Client: The target is a KTSC domain-containing protein from Hyphomicrobiales: MLLLMEVIEHSFGSEALERALYVPARCLLFIAFRSGRIYRYEGVSEATFRDLLAAPSAGAFFNETLRHYPYSEVRDLSQAY

The starting nanobody, numbered sequentially along its chain, is: EVQLVESGGGLVQTGGSLRLSCTASGSILSIYFIGWYRQVPGTQYELVAGIFSDGYIIYEDSVKGRFTISRDNAKNTLYLQMNSLKPEDTGMYYCAGRLGPDRPFSWGQGTQVTVSS

Computed backbone of the complex, before any changes:
């Protein structure tokens, strides 16, 4: 039996950020940038993820808050599953 | 695209209360995220409070315990009850929301809130 983890997908209208996948159970936030680079951010609370979704500028929120989180570059978004 | 119209701003003394209203052109339940933002001239917009379609509510720390966000789904109206107002709450208040997670924000025209000392 396949256990499916909850994954919350979000697409951005911003010039820098394209898409996010958030895994609440693991506090992991994956961000795909329009450059094609994809990063996995660790220790991201649901409250922080919700703040990102509510920000008038996702790019500004990222630069001020999220880019300081522990992260690694990943090849694609499949690791969110 | 949703249209949003705010009302309820005004001048009030410190410690007073105001209730802001925001009426949406369509069903408020269809809006992925809707909330209140404020701006002091020359600064960026600051989220005050908001509601996601799944019921998740956000408040800025400085307003917790003083402001209450709510919605009346039958009237397609979002409310912000602002109690114990302080001079630092002065600003232009905007209702803003987005129909889906990948849609741009739609903004109302703004309503001025002025809290006198």
């Amino acid at each position: 039996m396949l256990l499916l983890m909850e994954v919350i997908e979000h697409s951005f209208g911003s010039e820098a950020l394209e898409r996010a996948l958030y895994v609440p159970a693991r506090c992991l936030l994956f961000i795909a940038f329009r450059s094609g680079r994809i990063y996995r951010y660790e220790g991201v609370s649901e409250a922080t993820f919700r703040d990102l979704l509510a920000a008038p500028s996702a790019g500004a929120f990222f630069n001020e808050t999220l880019r300081h989180y522990p992260y690694s570059e990943v090849r694609d978004l499949s690791q969110a599953y | 695209e949703v249209q949003l119209v705010e009302s309820g701003g005004g001048l009030v003394q410190t410690g007073g209360s105001l209730r802001l209203s925001c009426t949406a052109s369509g069903s408020i339940l269809s809006i992925y995220f809707i909330g209140w933002y404020r701006q002091v001239p020359g600064t960026q917009y600051e989220l005050v409070a908001g509601i996601f379609s799944d019921g998740y509510i956000i408040y800025e720390d400085s307003v917790k315990g003083r402001f209450t966000i709510s919605r009346d789904n039958a009237k397609n109206t979002l409310y912000l009850q602002m109690n114990s107002l302080k001079p630092e709450d002065t600003g232009m208040y905007y209702c803003a929301g987005r129909l889906g997670p990948d849609r741009p924000f739609s903004w109302g025209q703004g309503t001025q809130v002025t809290v006198s000392s």

Consultant: All structures and effects discussed here are computed predictions, plausible but unconfirmed by measurement.

Client: The binder's Pro101, in CDR3, rests against the target's His10 and hydrogen-bonds to it through its backbone. Is Pro101Ser likely to strengthen binding?

Consultant: Yes, likely, and this mutant becomes the running best. Ser101 still touches His10 but now hydrogen-bonds to the backbone of the target's Ser11, while the binder's Tyr32 gains packing against His10. A small, flexible hydroxyl-bearing residue may fit this target strand better than proline.

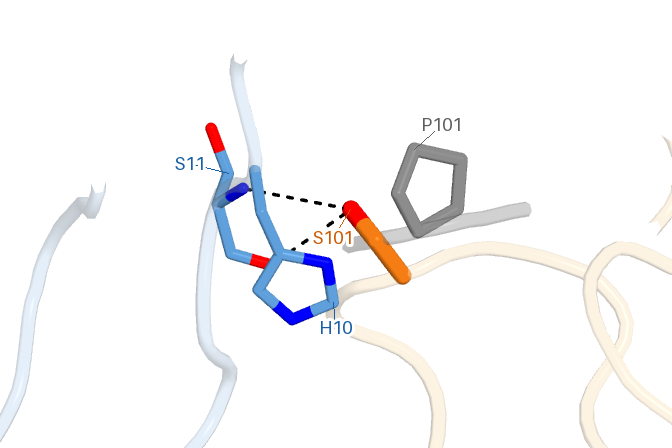
Pro101Ser beside the target's His10 and Ser11, with the old side chain gray, the new one orange and target residues blue. Dashes in these pictures mark polar contacts in a single prediction; a bond that most other predictions lack is treated as absent in the text.

Client: Tyr32, in CDR1, both hydrogen-bonds to and lies against the target's His10. Can you tell me whether Tyr32Leu improves or worsens binding?

Consultant: It is predicted to worsen it greatly. No reliable bound arrangement emerges. Leucine has neither the aromatic ring nor the hydroxyl, so it probably cannot hold His10 as tyrosine does.

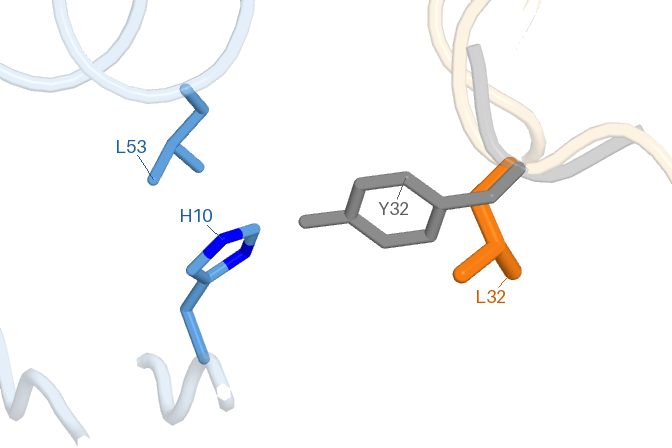
Tyr32Leu overlaid on the earlier pose, with the target's His10 and Leu53.

Client: Asp54 in CDR2 forms a salt bridge with the target's Arg50, and Phe105 in CDR3 touches the target's Ala55 and Pro56. What is your verdict on Asp54Trp with Phe105Tyr: a help, a hindrance, or neither?

Consultant: A large predicted hindrance. The binder cannot be placed with confidence. Tryptophan removes the charge that pairs with Arg50, and tyrosine adds a hydroxyl at a nonpolar contact, so either could be responsible.

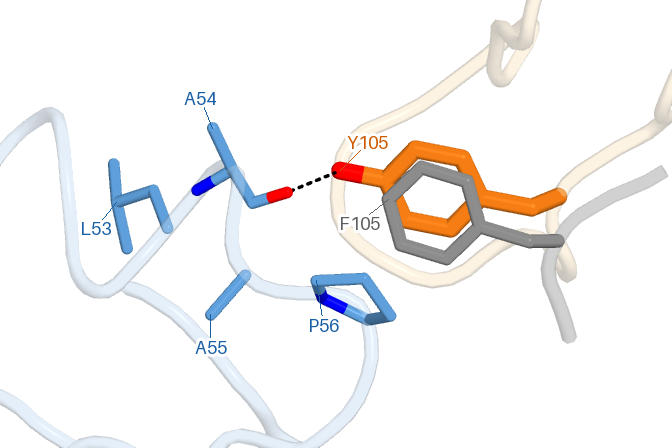
Phe105Tyr with the target's Leu53, Ala54, Ala55 and Pro56.

Client: The binder's Ser101 touches the target's His10 and bonds to the backbone of Ser11. Does Ser101Arg bring stronger binding than the running best?

Consultant: No, predicted binding weakens. Arg101 makes a backbone hydrogen bond to His10 but loses the packing and the Ser11 bond, although the binder's Phe105 gains contact with the target's Ala54. Proline also lacks the Ser11 bond, which suggests that this bond contributes to serine's advantage.

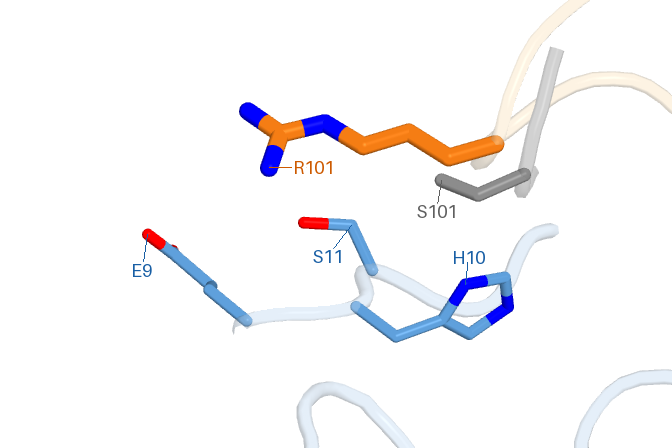
Ser101Arg with the target's Glu9, His10 and Ser11.

Client: Is Ser101Arg likely to strengthen binding when paired with Asp54Asn? That alters the residue meeting the target's His10 and Ser11, plus the one bridging to its Arg50.

Consultant: No, it probably weakens it severely. The modelled complex becomes uncertain. Since Ser101Arg alone costs less, Asp54Asn seems to add harm, plausibly because asparagine keeps aspartate's size without its negative charge.

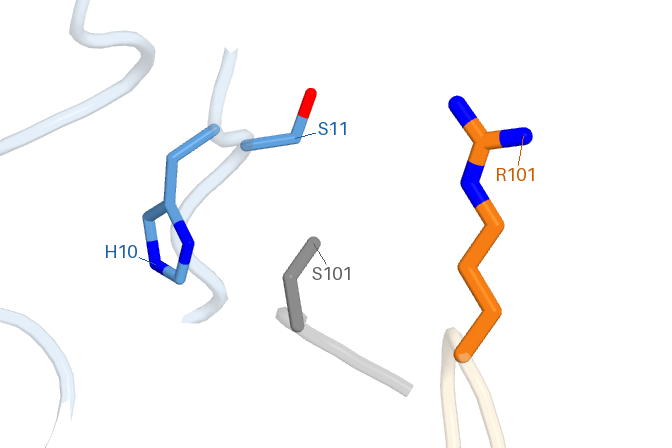
Ser101Arg superimposed on the earlier pose, near the target's His10 and Ser11.

Client: Tyr56 in CDR2 lies against the target's Glu46 and Arg50, while the binder's Phe105 covers the target's Ala55 and Pro56. Does Tyr56Thr with Phe105Trp improve or worsen binding?

Consultant: It is expected to worsen it sharply. There is no dependable pose to read contacts from. Threonine may be too short to reach the target helix, or tryptophan too bulky for the neighboring loop.

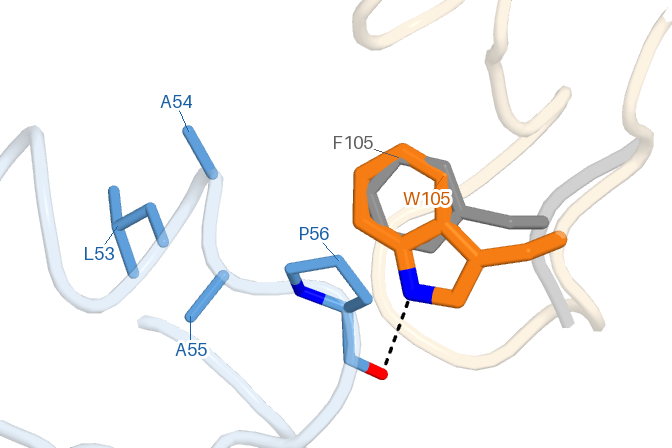
Phe105Trp with the target's Leu53, Ala54, Ala55 and Pro56.

Client: Could you give me your verdict on Ile58Asp with Phe105Asn? Ile58, in CDR2, touches the target's Arg50, and Phe105 meets the target's Ala55 and Pro56.

Consultant: A major hindrance, by prediction. No convincing complex appears. Aspartate might seem a good partner for Arg50, but both mutations replace hydrophobic surface with small polar groups, and their effects cannot be separated.

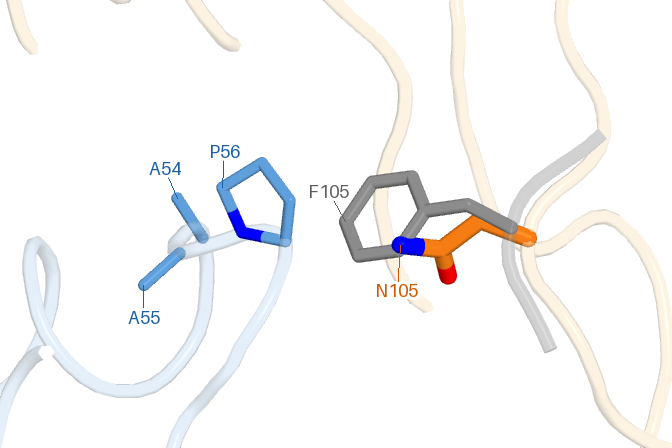
Phe105Asn overlaid on the earlier pose, with the target's Ala54, Ala55 and Pro56.

Client: Phe33 in CDR1 sits against the target's Ala54, next to where the binder's Phe105 meets the target's Ala55 and Pro56. Does Phe33Arg with Phe105Asp bind more strongly than the running best?

Consultant: No, computed binding weakens greatly. The binder's placement is unresolved. Putting charges against this nonpolar patch is probably costly, though neither mutation can be blamed individually.

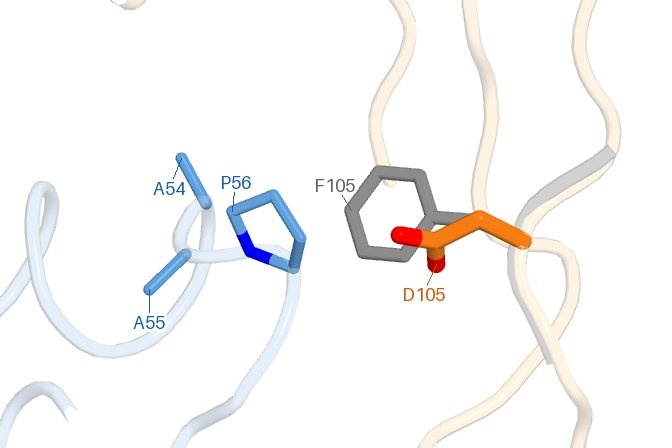
Phe105Asp set onto the earlier pose, with the target's Ala54, Ala55 and Pro56.

Client: The binder's Tyr56 leans on the target's Glu46 and Arg50. Is Tyr56Phe likely to strengthen binding?

Consultant: No, it probably weakens it a great deal. Removing just the hydroxyl leaves no trustworthy pose. That group may suit these charged neighbors, but Tyr56 shows only packing, so the contacts do not explain a loss this large.

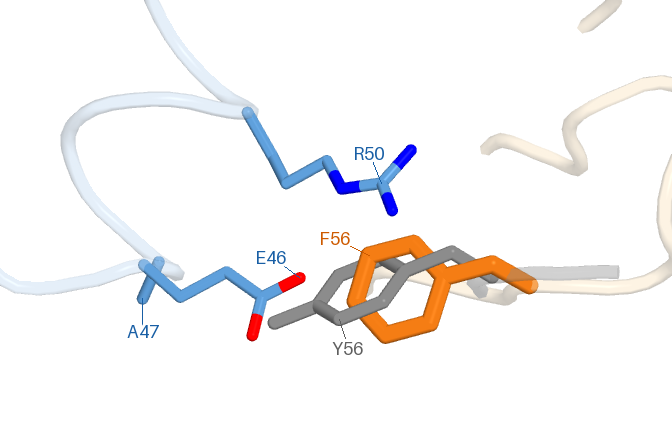
Tyr56Phe overlaid on the earlier pose, with the target's Glu46, Ala47 and Arg50.

Client: At that same contact with the target's Glu46 and Arg50, does Tyr56His improve or worsen binding?

Consultant: It worsens it greatly in the prediction. The binding arrangement is again uncertain. Histidine offers a polar ring, but a smaller one, so the position may need tyrosine's combination of reach and polarity.

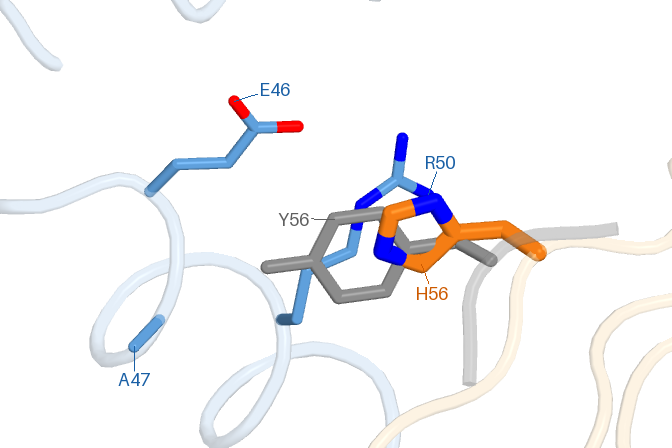
Tyr56His with the target's Glu46, Ala47 and Arg50.

Client: What about Phe105Leu alone, where the binder meets the target's Ala55 and Pro56: a help, a hindrance, or neither?

Consultant: A predicted hindrance. Leu105 makes no lasting contact with the target, and the binder's framework Trp107 loses its contact with Pro56. Hydrophobicity alone seems insufficient, and the phenyl ring may also help keep Trp107 against the target.

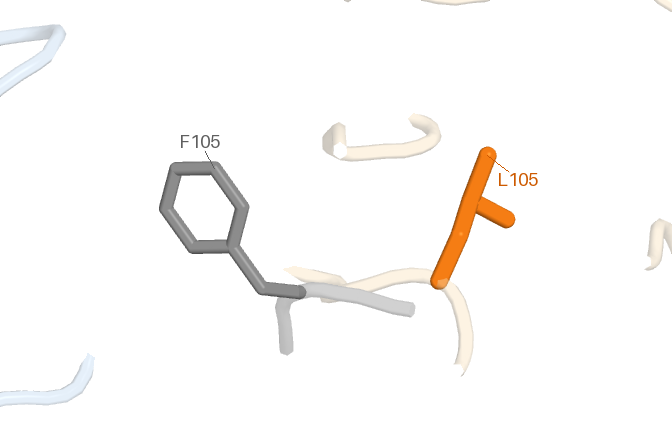
Phe105Leu, with the earlier binder superimposed on the new pose.

Client: Phe52 in CDR2 presses against the target's Arg50 and Leu53, and the binder's Phe105 against the target's Ala55 and Pro56. Does Phe52Asn with Phe105Pro bring stronger binding than the running best?

Consultant: No, binding is expected to weaken severely. No credible docked structure results. Both aromatic contacts are removed together, and proline may also distort CDR3, so the cause could lie at either site.

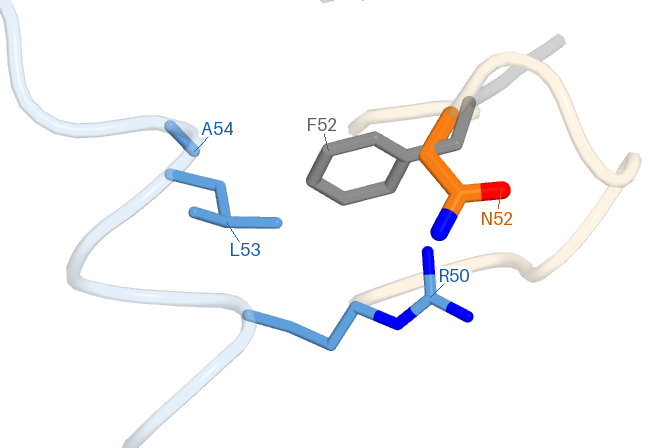
Phe52Asn set onto the earlier pose, with the target's Arg50, Leu53 and Ala54.

Client: The binder's Phe33 touches the target's Ala54. Asp102, in CDR3, touches the target's Phe12 and shares a backbone-to-backbone hydrogen bond with its Ser11. Is Phe33Tyr with Asp102Lys likely to strengthen binding?

Consultant: Yes, likely by a large margin, and both join Pro101Ser in the running best. Tyr33 keeps the Ala54 contact, and Lys102 keeps the Ser11 bond but no longer touches Phe12. Elsewhere in CDR3, Arg98 gains packing against the target's His10 and Leu53. The benefit may therefore come through a better-seated Arg98, but neither mutation can take the credit alone.

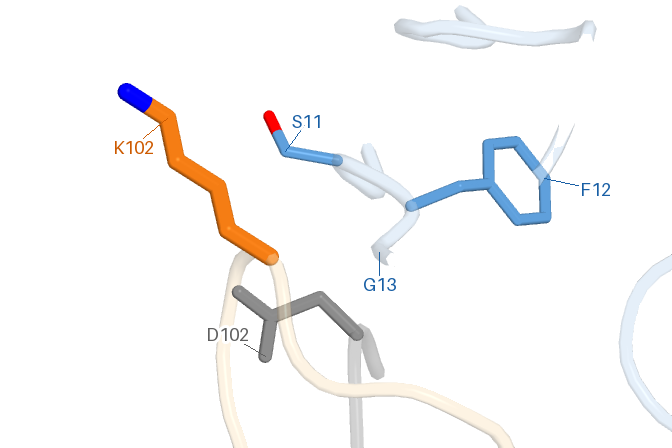
Asp102Lys with the target's Ser11, Phe12 and Gly13.

Client: In this running best, Phe52 still lies against the target's Arg50 and Leu53. Can you tell me whether Phe52Gln improves or worsens binding?

Consultant: It is predicted to worsen it sharply. The mutant has no well-defined place on the target. A flexible, polar amide probably substitutes poorly for a flat ring against leucine and the long arginine side chain.

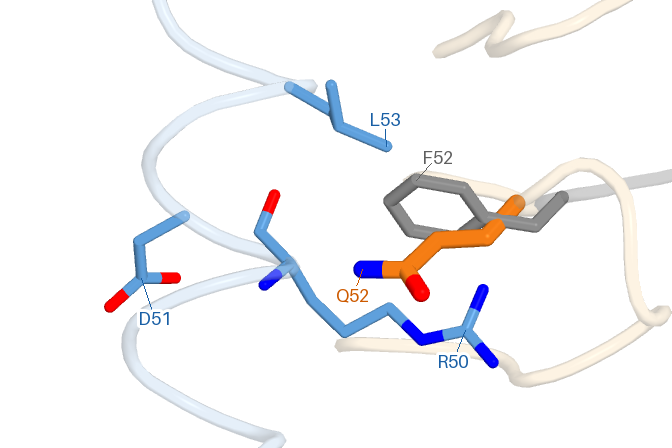
Phe52Gln overlaid on the earlier pose, with the target's Arg50, Asp51 and Leu53.

Client: Gly100 in CDR3 only grazes the target's His10 and Ser11. Could you give me your verdict on Gly100Glu?

Consultant: A hindrance, as modelled. Glu100 finds no stable partner, and the binder's Arg98 loses its packing against the target's His10, Phe12 and Leu53. Other binder residues gain contacts without making up for it: Tyr32 hydrogen-bonds to His10, Ser101 touches His10, and Ile58 meets the target's Arg50. Glycine may permit the loop shape that seats Arg98.

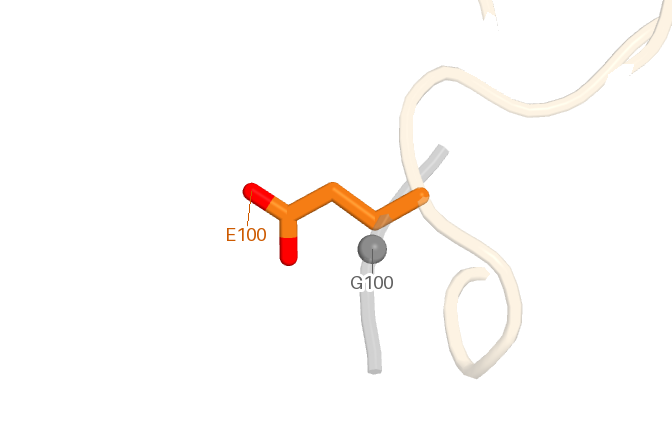
A close-up of Gly100Glu in the binder.

Client: The binder's Phe52 contacts the target's Arg50 and Leu53, and its Lys102 bonds backbone to backbone with the target's Ser11. Does Phe52Glu with Lys102Met bind more strongly than the running best?

Consultant: No, predicted binding falls steeply. The pose is too uncertain to interpret. Methionine could in principle keep a backbone bond, and the Phe52Gln result makes the lost ring a suspect, but this pair does not isolate it.

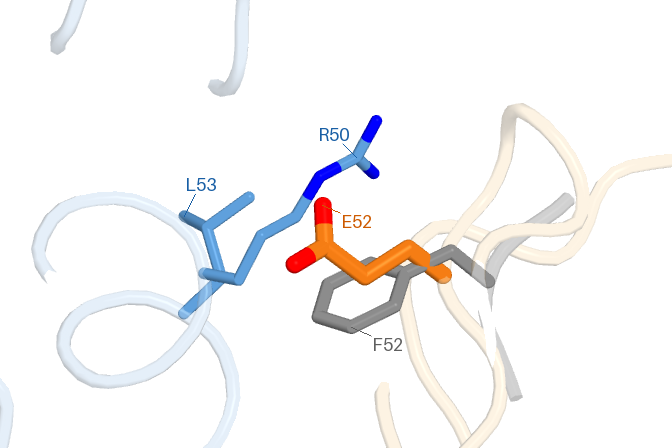
Phe52Glu superimposed on the earlier pose, with the target's Arg50 and Leu53.

Client: Arg103 in CDR3 just brushes the target's Gly13, while the binder's Phe52 rests on the target's Arg50 and Leu53. Does Phe52Leu with Arg103Leu improve or worsen binding?

Consultant: It is expected to worsen it greatly. No reliable complex emerges. Leucine at 52 is hydrophobic but may lack the necessary flat surface, and losing Arg103 could also matter.

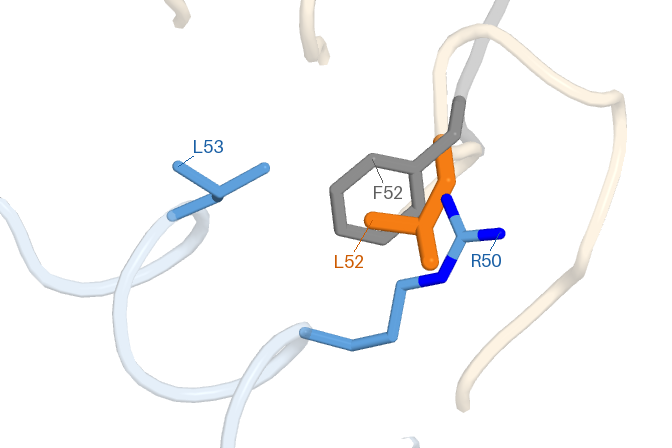
Phe52Leu overlaid on the earlier pose, with the target's Arg50 and Leu53.

Client: Which design comes out best overall?

Consultant: The one carrying Phe33Tyr, Pro101Ser and Asp102Lys. Its interface is modelled with confidence, and it is predicted to bind far better than the start. Its sequence is: EVQLVESGGGLVQTGGSLRLSCTASGSILSIYYIGWYRQVPGTQYELVAGIFSDGYIIYEDSVKGRFTISRDNAKNTLYLQMNSLKPEDTGMYYCAGRLGSKRPFSWGQGTQVTVSS

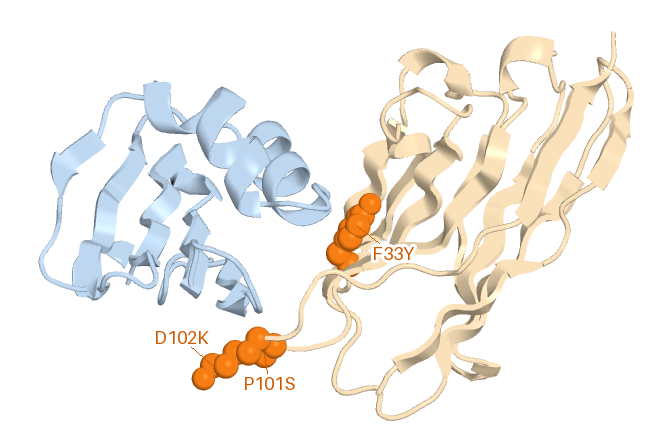
The whole final complex, with the target pale blue, the binder pale orange and the side chains changed from the start as orange spheres.

Client: What does this target want from a binder?

Consultant: Along the target helix bearing Glu46, Arg50 and Leu53, the predictions favor a CDR2 with a phenyl ring at 52, a negative charge at 54 and specifically tyrosine at 56.

Over the target's nonpolar Ala54, Ala55 and Pro56, they favor aromatic binder residues: Tyr33, Phe105 and the framework's Tyr37 and Trp107, with Tyr37 also hydrogen-bonding to the Ala54 backbone.

At the target strand from His10 to Phe12, they favor the binder's Tyr32, a small serine at 101 and a backbone hydrogen bond from 102, where lysine does well alongside Tyr33. The binder's Arg98 links these regions, touching the target's His10, Phe12 and Leu53 and bonding to the backbones of Leu53 and Ala55.

The predictions argue against removing the rings at binder positions 32, 52 and 105, neutralizing Asp54, or making even conservative swaps at Tyr56. They also favor keeping Gly100, since a residue with little direct contact may still position those that carry the interface.